The binder covers a mostly helical patch of a chromosome partitioning protein from the Rhizobium/Agrobacterium group. Exposed phenylalanine, leucine and methionine side chains make part of this surface greasy, with acidic and basic residues alongside.

The target sequence: MTENAPHEDDFDDVAEDRFSLSVNGVADFLSMRGAKPTVSLLSPSGDDGSTASVMLARSIAELGRSVVLVDMTVSGCPTQLMAQESELAGVSDLLFGDTPFGETIHHDRLSNAHLVPQGNAPPIHTAGILERLTMVLNALADTYDTVLLEFGAADMEGVTRLLKYIDAEIVVSLPDGDGQLASETLLELRTLGYSNVVIMSGSHVADRTAA

The starting design, a helical minibinder of 77 residues: MELSYRERIREVRERLRERGYSDEEFRRLEEKHRKSFEKDFDKFLEESGGSPSTEEIEEFFKKRFEKMLDEIEKILE

The two are predicted to dock like this:
């Protein structure tokens, strides 16, 4: 019955996710593979995952590629980590306001990466917002080698409505390597039609919370 | 040891700039290696039975970056 070690096969039922990588490993993978400029980052564990996504932006910039991180989180964690000032115009001001595109793009305080901060406007549940978001993302993709969309621990149903309009690579940011949360997230994405998903986590030691 | 190829990427880019290569021209040189990378990575995954460790994957990336940099550095000679 056991062709392979049974415990290693416990996660083969999500075999279409293929592998997990460190932050630098994901930066390398995206840079070498380069198929789509837009990357959707899902951080189901919350701000720890969003912090790793900021580190990913910095790692991609370190490789010499132009990169912008778009803070789509509720918490505003990427904005807090990257912005040099408070109350910067960002995503919501582009979508709901009259803020020019160039005024929402800011420099990271620690790298050559750029940031579109969370912004100050209300939520994006109104009609027509998805079309406007698509236009904004296309403009960013024409400007940058890589566009990172950090969704944080956002509601999966809301995020997947947006993902239907965004042709993007999908990365799940789980720095502590929570295997149950990873499996649940990957199964949910597969049910919604997303099968080529990369896990961004720590080293293989961090992938196991023991030891 | 863990930062050697990333520092090397930065150094090669600076040397190319001194020779008059733009960042865009560096990306064009990188592009020549991307298709070979995709094929080699797919083969690597098949040979690993679809279950390589994170360390094995990242060692594969390191070797591919170093090979690419070796070839780009021949232009600087």
């Amino acid at each position: 019955m056991t062709e392979n070690a049974p415990h290693e096969d416990d996660f083969d039922d999500v075999a279409e996710d293929r592998f997990s990588l460190s932050v630098n490993g994901v930066a390398d993978f995206l840079s070498m593979r380069g198929a789509k400029p837009t990357v959707s980052l899902l951080s189901p564990s919350g701000d720890d995952g969003s912090t790793a996504s900021v580190m990913l932006a910095r790692s991609i910039a370190e490789l010499g590629r132009s990169v912008v991180l778009v803070d789509m989180t509720v918490s505003g964690c990427p904005t807090q980590l990257m912005a040099q000032e408070s109350e910067l115009a960002g995503v919501s001001d582009l979508l709901f306001g009259d803020t020019p595109f160039g005024e929402t793009i800011h420099h990271d305080r620690l790298s050559n990466a750029h940031l579109v901060p969370q912004g100050n406007a209300p939520p994006i549940h109104t009609a027509g917002i998805l079309e406007r978001l698509t236009m904004v993302l296309n403009a960013l993709a024409d400007t940058y080698d890589t566009v990172l969309l950090e969704f944080g621990a956002a509601d999966m149903e809301g995020v997947t409505r947006l993902l239907k309009y965004i042709d993007a690579e999908i990365v799940v940011s789980l720095p502590d390597g929570d295997g149950q949360l990873a499996s649940e997230t990957l199964l949910e994405l597969r049910t919604l039609g997303y099968s080529n998903v990369v896990i961004m986590s720590g080293s293989h030691v961090a992938d196991r919370t023991a030891a | 040891m863990e930062l050697s190829y990333r520092e090397r990427i930065r150094e090669v880019r600076e040397r190319l700039r001194e020779r008059g290569y733009s960042d865009e021209e560096f990306r064009r040189l990188e592009e020549k290696h991307r298709k070979s990378f995709e094929k080699d990575f797919d083969k690597f995954l098949e040979e690993s039975g679809g279950s390589p460790s994170t360390e094995e994957i990242e060692e594969f990336f390191k070797k591919r970056f170093e090979k690419m940099l070796d070839e780009i550095e021949k232009i600087l000679e």

Every structure and binding outcome here is a computer prediction, with nothing measured at the bench. Each round applies a few swaps to the baseline, the best design so far, and compares the two.

## Round 1: R6I and R13Y

With R6I and R13Y, the binder's predicted hold loosens sharply. In the baseline, binder Arg6 forms salt bridges with target Asp28 and Glu62, hydrogen-bonds to Ser59 and the Asn24 backbone, and rests against Leu63. Binder Arg13 bonds to the target's Gly64 backbone. Isoleucine offers neither charge nor side-chain hydrogen bonds, a plausible cause, but the variant has no reliable pose to inspect.

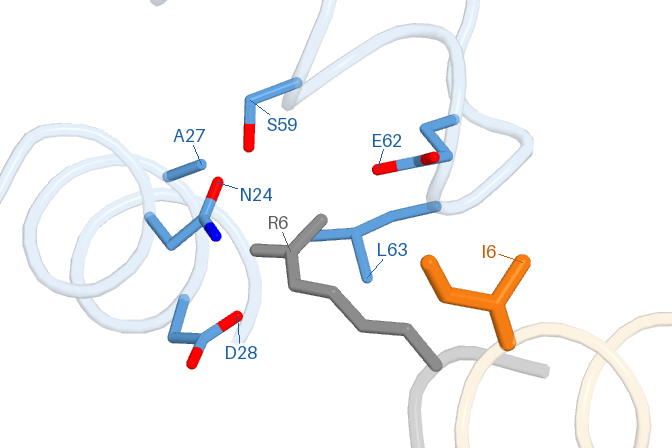
R6I laid onto the baseline pose near target Asn24, Asp28, Ser59 and Glu62, with the old side chain gray, the new one orange and target residues blue. In every panel, a dashed line is a polar contact in that particular model; the text follows the consensus of the predictions, so the two can differ.

## Round 2: E38D and F61L

E38D with F61L is a predicted gain for binding. Binder Leu61 keeps the phenylalanine's packing against target Leu21, Gly25 and Phe29 but leaves Asp28, while binder Phe37 now reaches Phe29. A smaller hydrophobic side chain may let the surfaces settle together. Binder residue 38 only grazes target Arg33 either way. Both swaps carry forward.

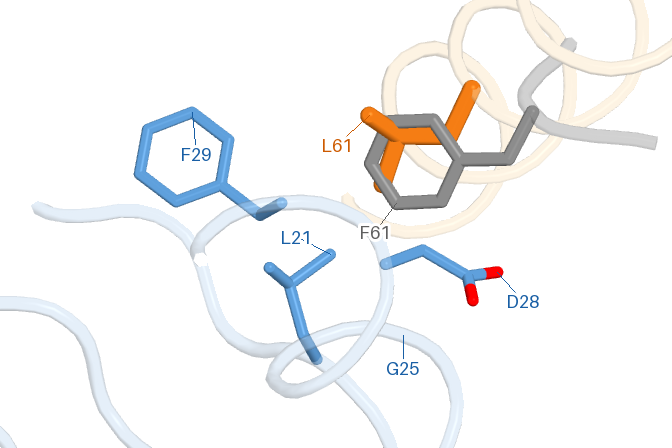
F61L beside target Leu21, Gly25, Asp28 and Phe29.

## Round 3: R6Y and I9H

For the R6Y and I9H variant, the binding prediction is a large loss against the baseline. Binder Tyr6 still lies against target Asn24 and Leu63 and hydrogen-bonds to Asp28, but the salt bridges and Ser59 bonds vanish, and the pose shifts. Binder His9 meets Leu63 more fully than isoleucine did. Extra packing apparently cannot replace a positive charge among these acids.

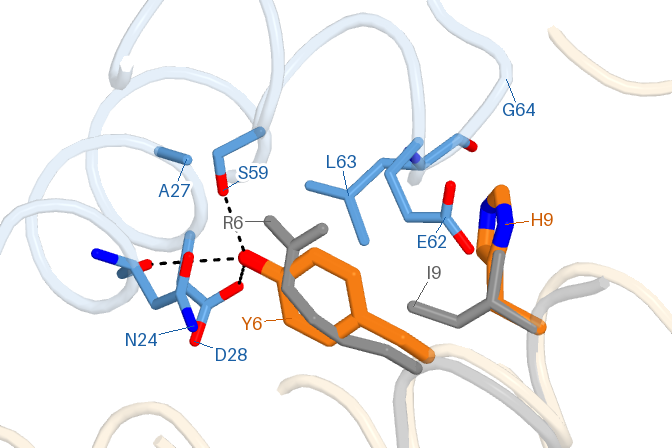
R6Y and I9H near target Asn24, Asp28, Glu62 and Leu63, with the old binder laid onto the new pose.

## Round 4: R10G and F37S

With R10G and F37S, the modelled grip weakens. Binder Phe37 covers target Phe29, Met32 and Arg33, whereas the small, polar serine merely brushes the latter two. Binder Arg10 had only a glancing contact with target Glu62, which glycine loses. Uncovering the greasy patch is a likely cost, though glycine may also destabilize the first helix.

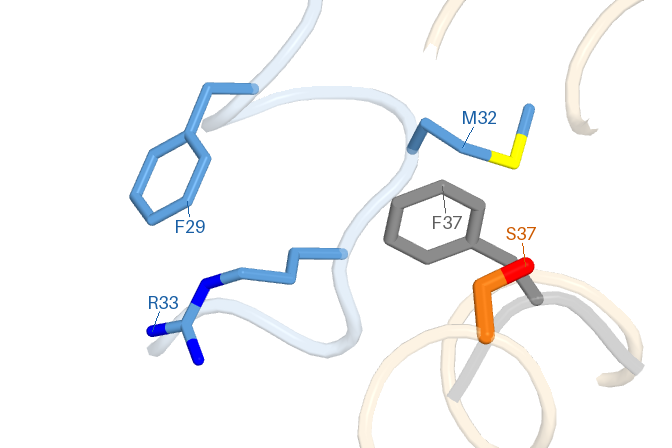
F37S beside target Phe29, Met32 and Arg33.

## Round 5: Y5E and R34K

Y5E with R34K is roughly binding-neutral in the prediction. Binder Tyr5 packs and hydrogen-bonds with target Asp28; glutamate instead puts a negative charge beside it. Binder Lys34 stays against target Met32 and near the like-charged Arg65, but drops the arginine's bond to the Ser31 backbone. The swaps may be tolerated or may offset each other, and neither is kept.

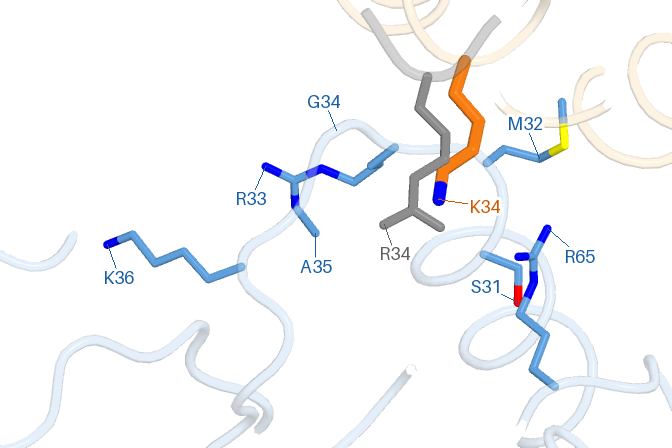
R34K near target Ser31, Met32, Arg33 and Arg65.

## Round 6: E30Q and S53T

Binding of the E30Q and S53T variant is computed to improve on the baseline. Binder residue 30 trades its salt bridge with target Arg65 for hydrogen bonds to that residue and the Leu63 backbone. Glutamine's amide can donate as well as accept, which may suit this spot. Binder Glu31 takes over the salt bridge, and binder Arg27 gains a backbone hydrogen bond with Arg65. Binder residue 53 has no lasting target contact in either form. Both swaps stay.

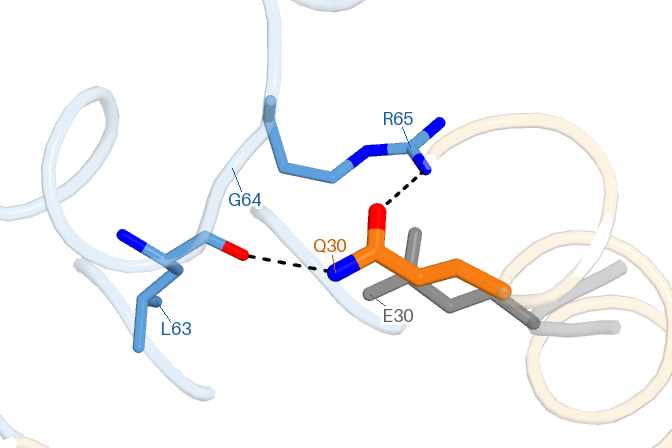
E30Q beside target Leu63, Gly64 and Arg65.

## Round 7: E58F and F65W

With E58F and F65W, the predicted hold slackens. Binder Glu58 hydrogen-bonds to the side chain and backbone of target Ser22, while phenylalanine only skims Leu21. Binder Trp65 keeps its packing on target Asp28, Met32 and Leu63, adding Ser31 and a bond to the Asp28 backbone. However, binder Arg27 and Gln30 lose the backbone bonds gained in round 6. Either swap could be responsible.

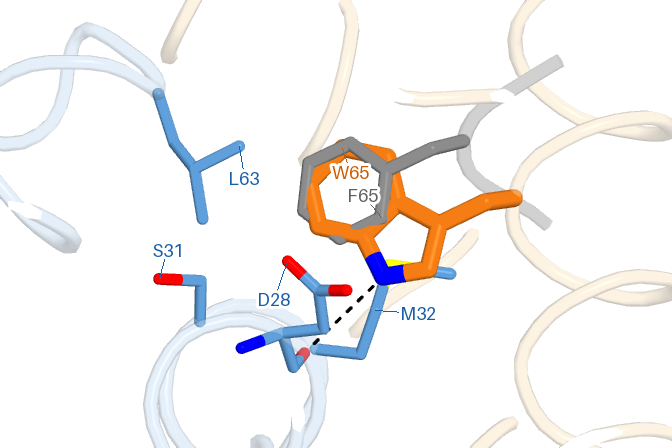
F65W among target Asp28, Ser31, Met32 and Leu63.

## Round 8: R6L and F41I

R6L with F41I is a heavy loss for predicted binding, and no dependable pose emerges. Leucine cannot supply binder Arg6's polar links to target Asp28, Ser59 and Glu62. Isoleucine also removes the binder's Phe41 ring, which rests on target Phe19 and Phe29. The result echoes the earlier losses at position 6, though both swaps may contribute.

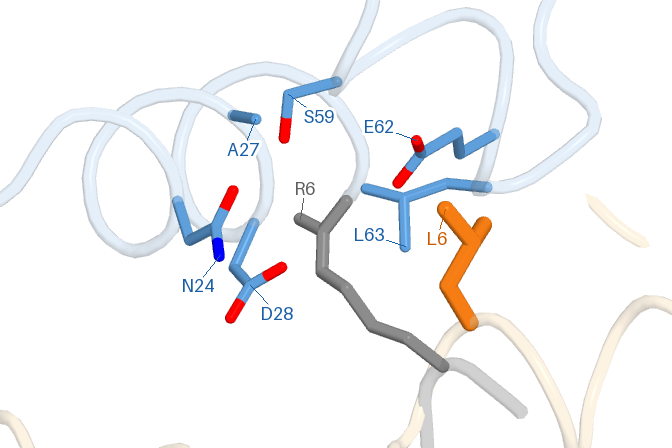
R6L laid onto the baseline pose near target Asn24, Asp28, Ser59 and Glu62.

## Round 9: E31D, R34K and F65Y

For E31D, R34K and F65Y together, the binding prediction comes out ahead of the baseline. Binder Asp31 keeps the salt bridge with target Arg65, and its shorter side chain no longer crowds the like-charged Asp145. Binder Tyr65 stays on target Asp28 and Met32, adding a hydrogen bond to the Asp28 backbone. Binder Lys34 retains Met32 but gives up bonds to the target backbone. Less repulsion and the tyrosine's hydroxyl could each help. All three swaps join the baseline.

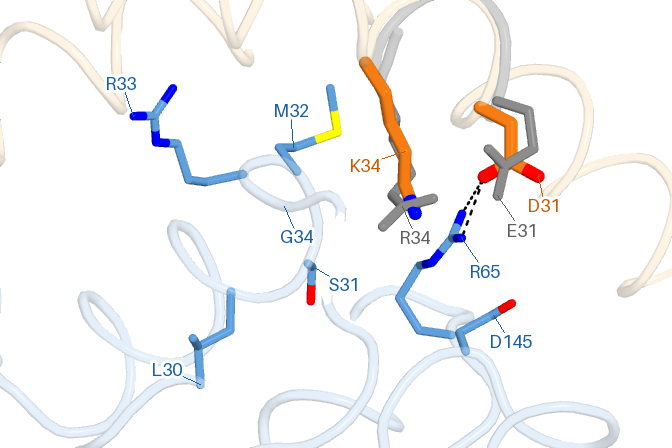
R34K and E31D near target Met32, Arg33, Arg65 and Asp145.

## Round 10: R6L, Q30E and I57V

With R6L, Q30E and I57V, the computed hold becomes much looser. Binder Leu6 touches only target Leu63, abandoning the acids, and the pose moves. Binder Glu30 regains its salt bridge with target Arg65 but loses the Leu63 backbone bond. Binder Val57 still meets target Phe19 and Leu21, as isoleucine did. The missing arginine is again the leading suspect.

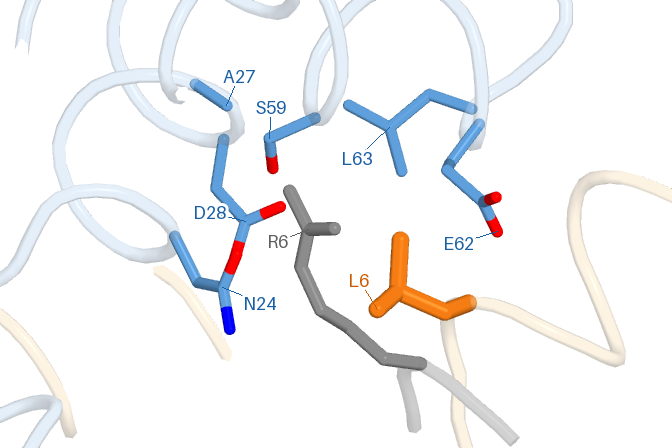
R6L near target Asp28, Ser59, Glu62 and Leu63.

## Round 11: R13I, R27W and F37M

R13I, R27W and F37M add up to a large predicted loss for binding. Binder Trp27 lies against target Leu63 and Arg65, without the arginine's salt bridge to Asp145 or its backbone bond with Arg65. Nearby, binder Gln30 loses its hydrogen bonds. Binder Met37 keeps only target Met32, and Ile13 loses what were faint contacts. Damage to both polar and greasy regions may explain the size of the drop.

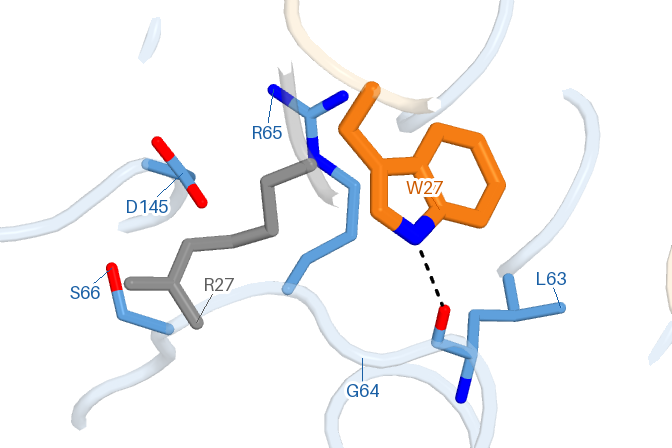
R27W near target Leu63, Gly64, Arg65 and Asp145.

## Round 12: D31T, H33F and F37L

Modelled binding for the D31T, H33F and F37L variant falls below the baseline. Binder Thr31 reduces the salt bridge with target Arg65 to a hydrogen bond. Binder Leu37 has no stable contact where the ring spanned target Phe29, Met32 and Arg33, and Phe33 loses the histidine's light touch on Met32. Being hydrophobic seems insufficient at position 37; shape and reach probably matter too.

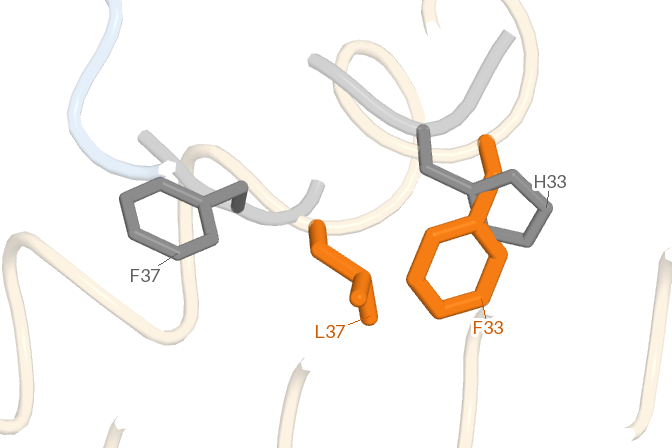
F37L and H33F, with the old binder laid onto the new pose and no target residue close enough to draw.

## Round 13: D31A, D42L and E58M

With D31A, D42L and E58M, the expected grip weakens greatly. Binder Asp31 and Asp42 pair with target Arg65 and Arg33 respectively, and their uncharged replacements lose steady contact. Binder Met58 settles against target Leu21 and Gly25, where this baseline's glutamate sits only loosely. That packing apparently cannot make up for leaving the target's arginines without these partners.

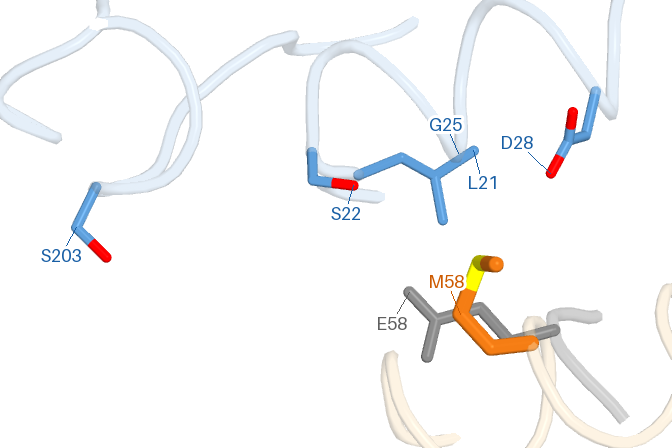
E58M near target Leu21, Ser22 and Gly25.

## Round 14: F37L and D42E

F37L with D42E is a loss for computed binding. Binder Leu37 reaches target Met32 but misses Phe29 and Arg33. Binder Glu42 keeps the aspartate's charge yet loses its salt bridge with Arg33, and binder Tyr65 loses its bond to the target's Asp28 backbone. Even conservative swaps can evidently disturb the fit, although their separate effects are unresolved.

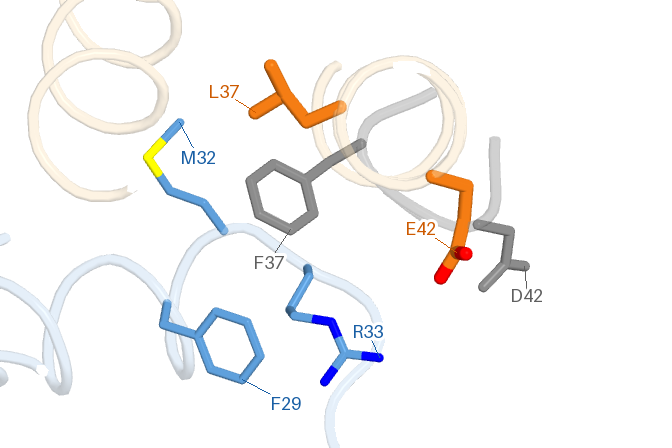
F37L and D42E near target Phe29, Met32 and Arg33.

## Round 15: R28E, G50N and R64K

For R28E, G50N and R64K, the binding prediction is a gain over the baseline. Binder residue 28 remains without a steady contact, Asn50 loses the glycine's brush with target Phe19, and Lys64 just reaches target Met32. Elsewhere, binder Lys34 bonds to the target's Ser31 backbone and binder Glu58 packs against Leu21 and Gly25, while other contacts disappear. The contacts do not clearly explain the gain. All three swaps are kept.

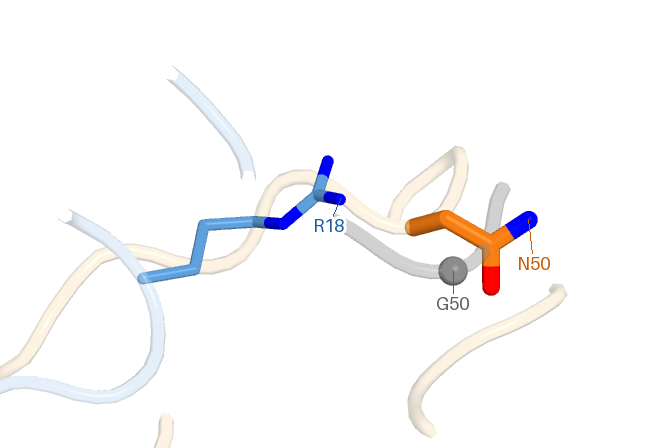
G50N near target Arg18.

## The final design

The round 15 design is the best overall, with a confidently modelled interface and far better predicted binding than the start. It carries R28E, E30Q, E31D, R34K, E38D, G50N, S53T, F61L, R64K and F65Y.

Its sequence: MELSYRERIREVRERLRERGYSDEEFRELQDKHKKSFDKDFDKFLEESGNSPTTEEIEEFLKKKYEKMLDEIEKILE

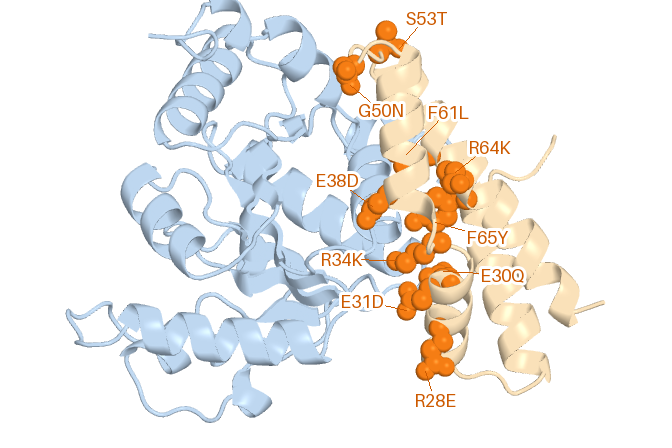
The final complex, with the target pale blue, the binder pale orange and side chains that differ from the start as orange spheres.

## What this target wants

No swap was tried alone, so these preferences are inferred from combinations. Above all, the predictions favor arginine at binder position 6, bridging target Asp28 and Glu62 and bonding to Ser59. Every variant replacing it fares far worse.

Over the target's greasy stretch of Phe19, Leu21, Phe29 and Met32, they favor phenylalanine at binder position 37 and leucine at 61, supported by the binder's Phe41, Leu45 and Ile57. Binder Tyr65 combines packing with a bond to the target's Asp28 backbone, and binder Glu58 supplies hydrogen bonds to target Ser22.

Around target Arg65, they favor a polar set on the binder: Asp31 for the salt bridge, Gln30 to reach the Leu63 backbone as well, and Arg27 to pair with Asp145.

The predictions argue against shrinking binder Phe37 or making it aliphatic, and against trading the charged residues at binder positions 6, 27, 31, 42 and 58 for hydrophobic ones.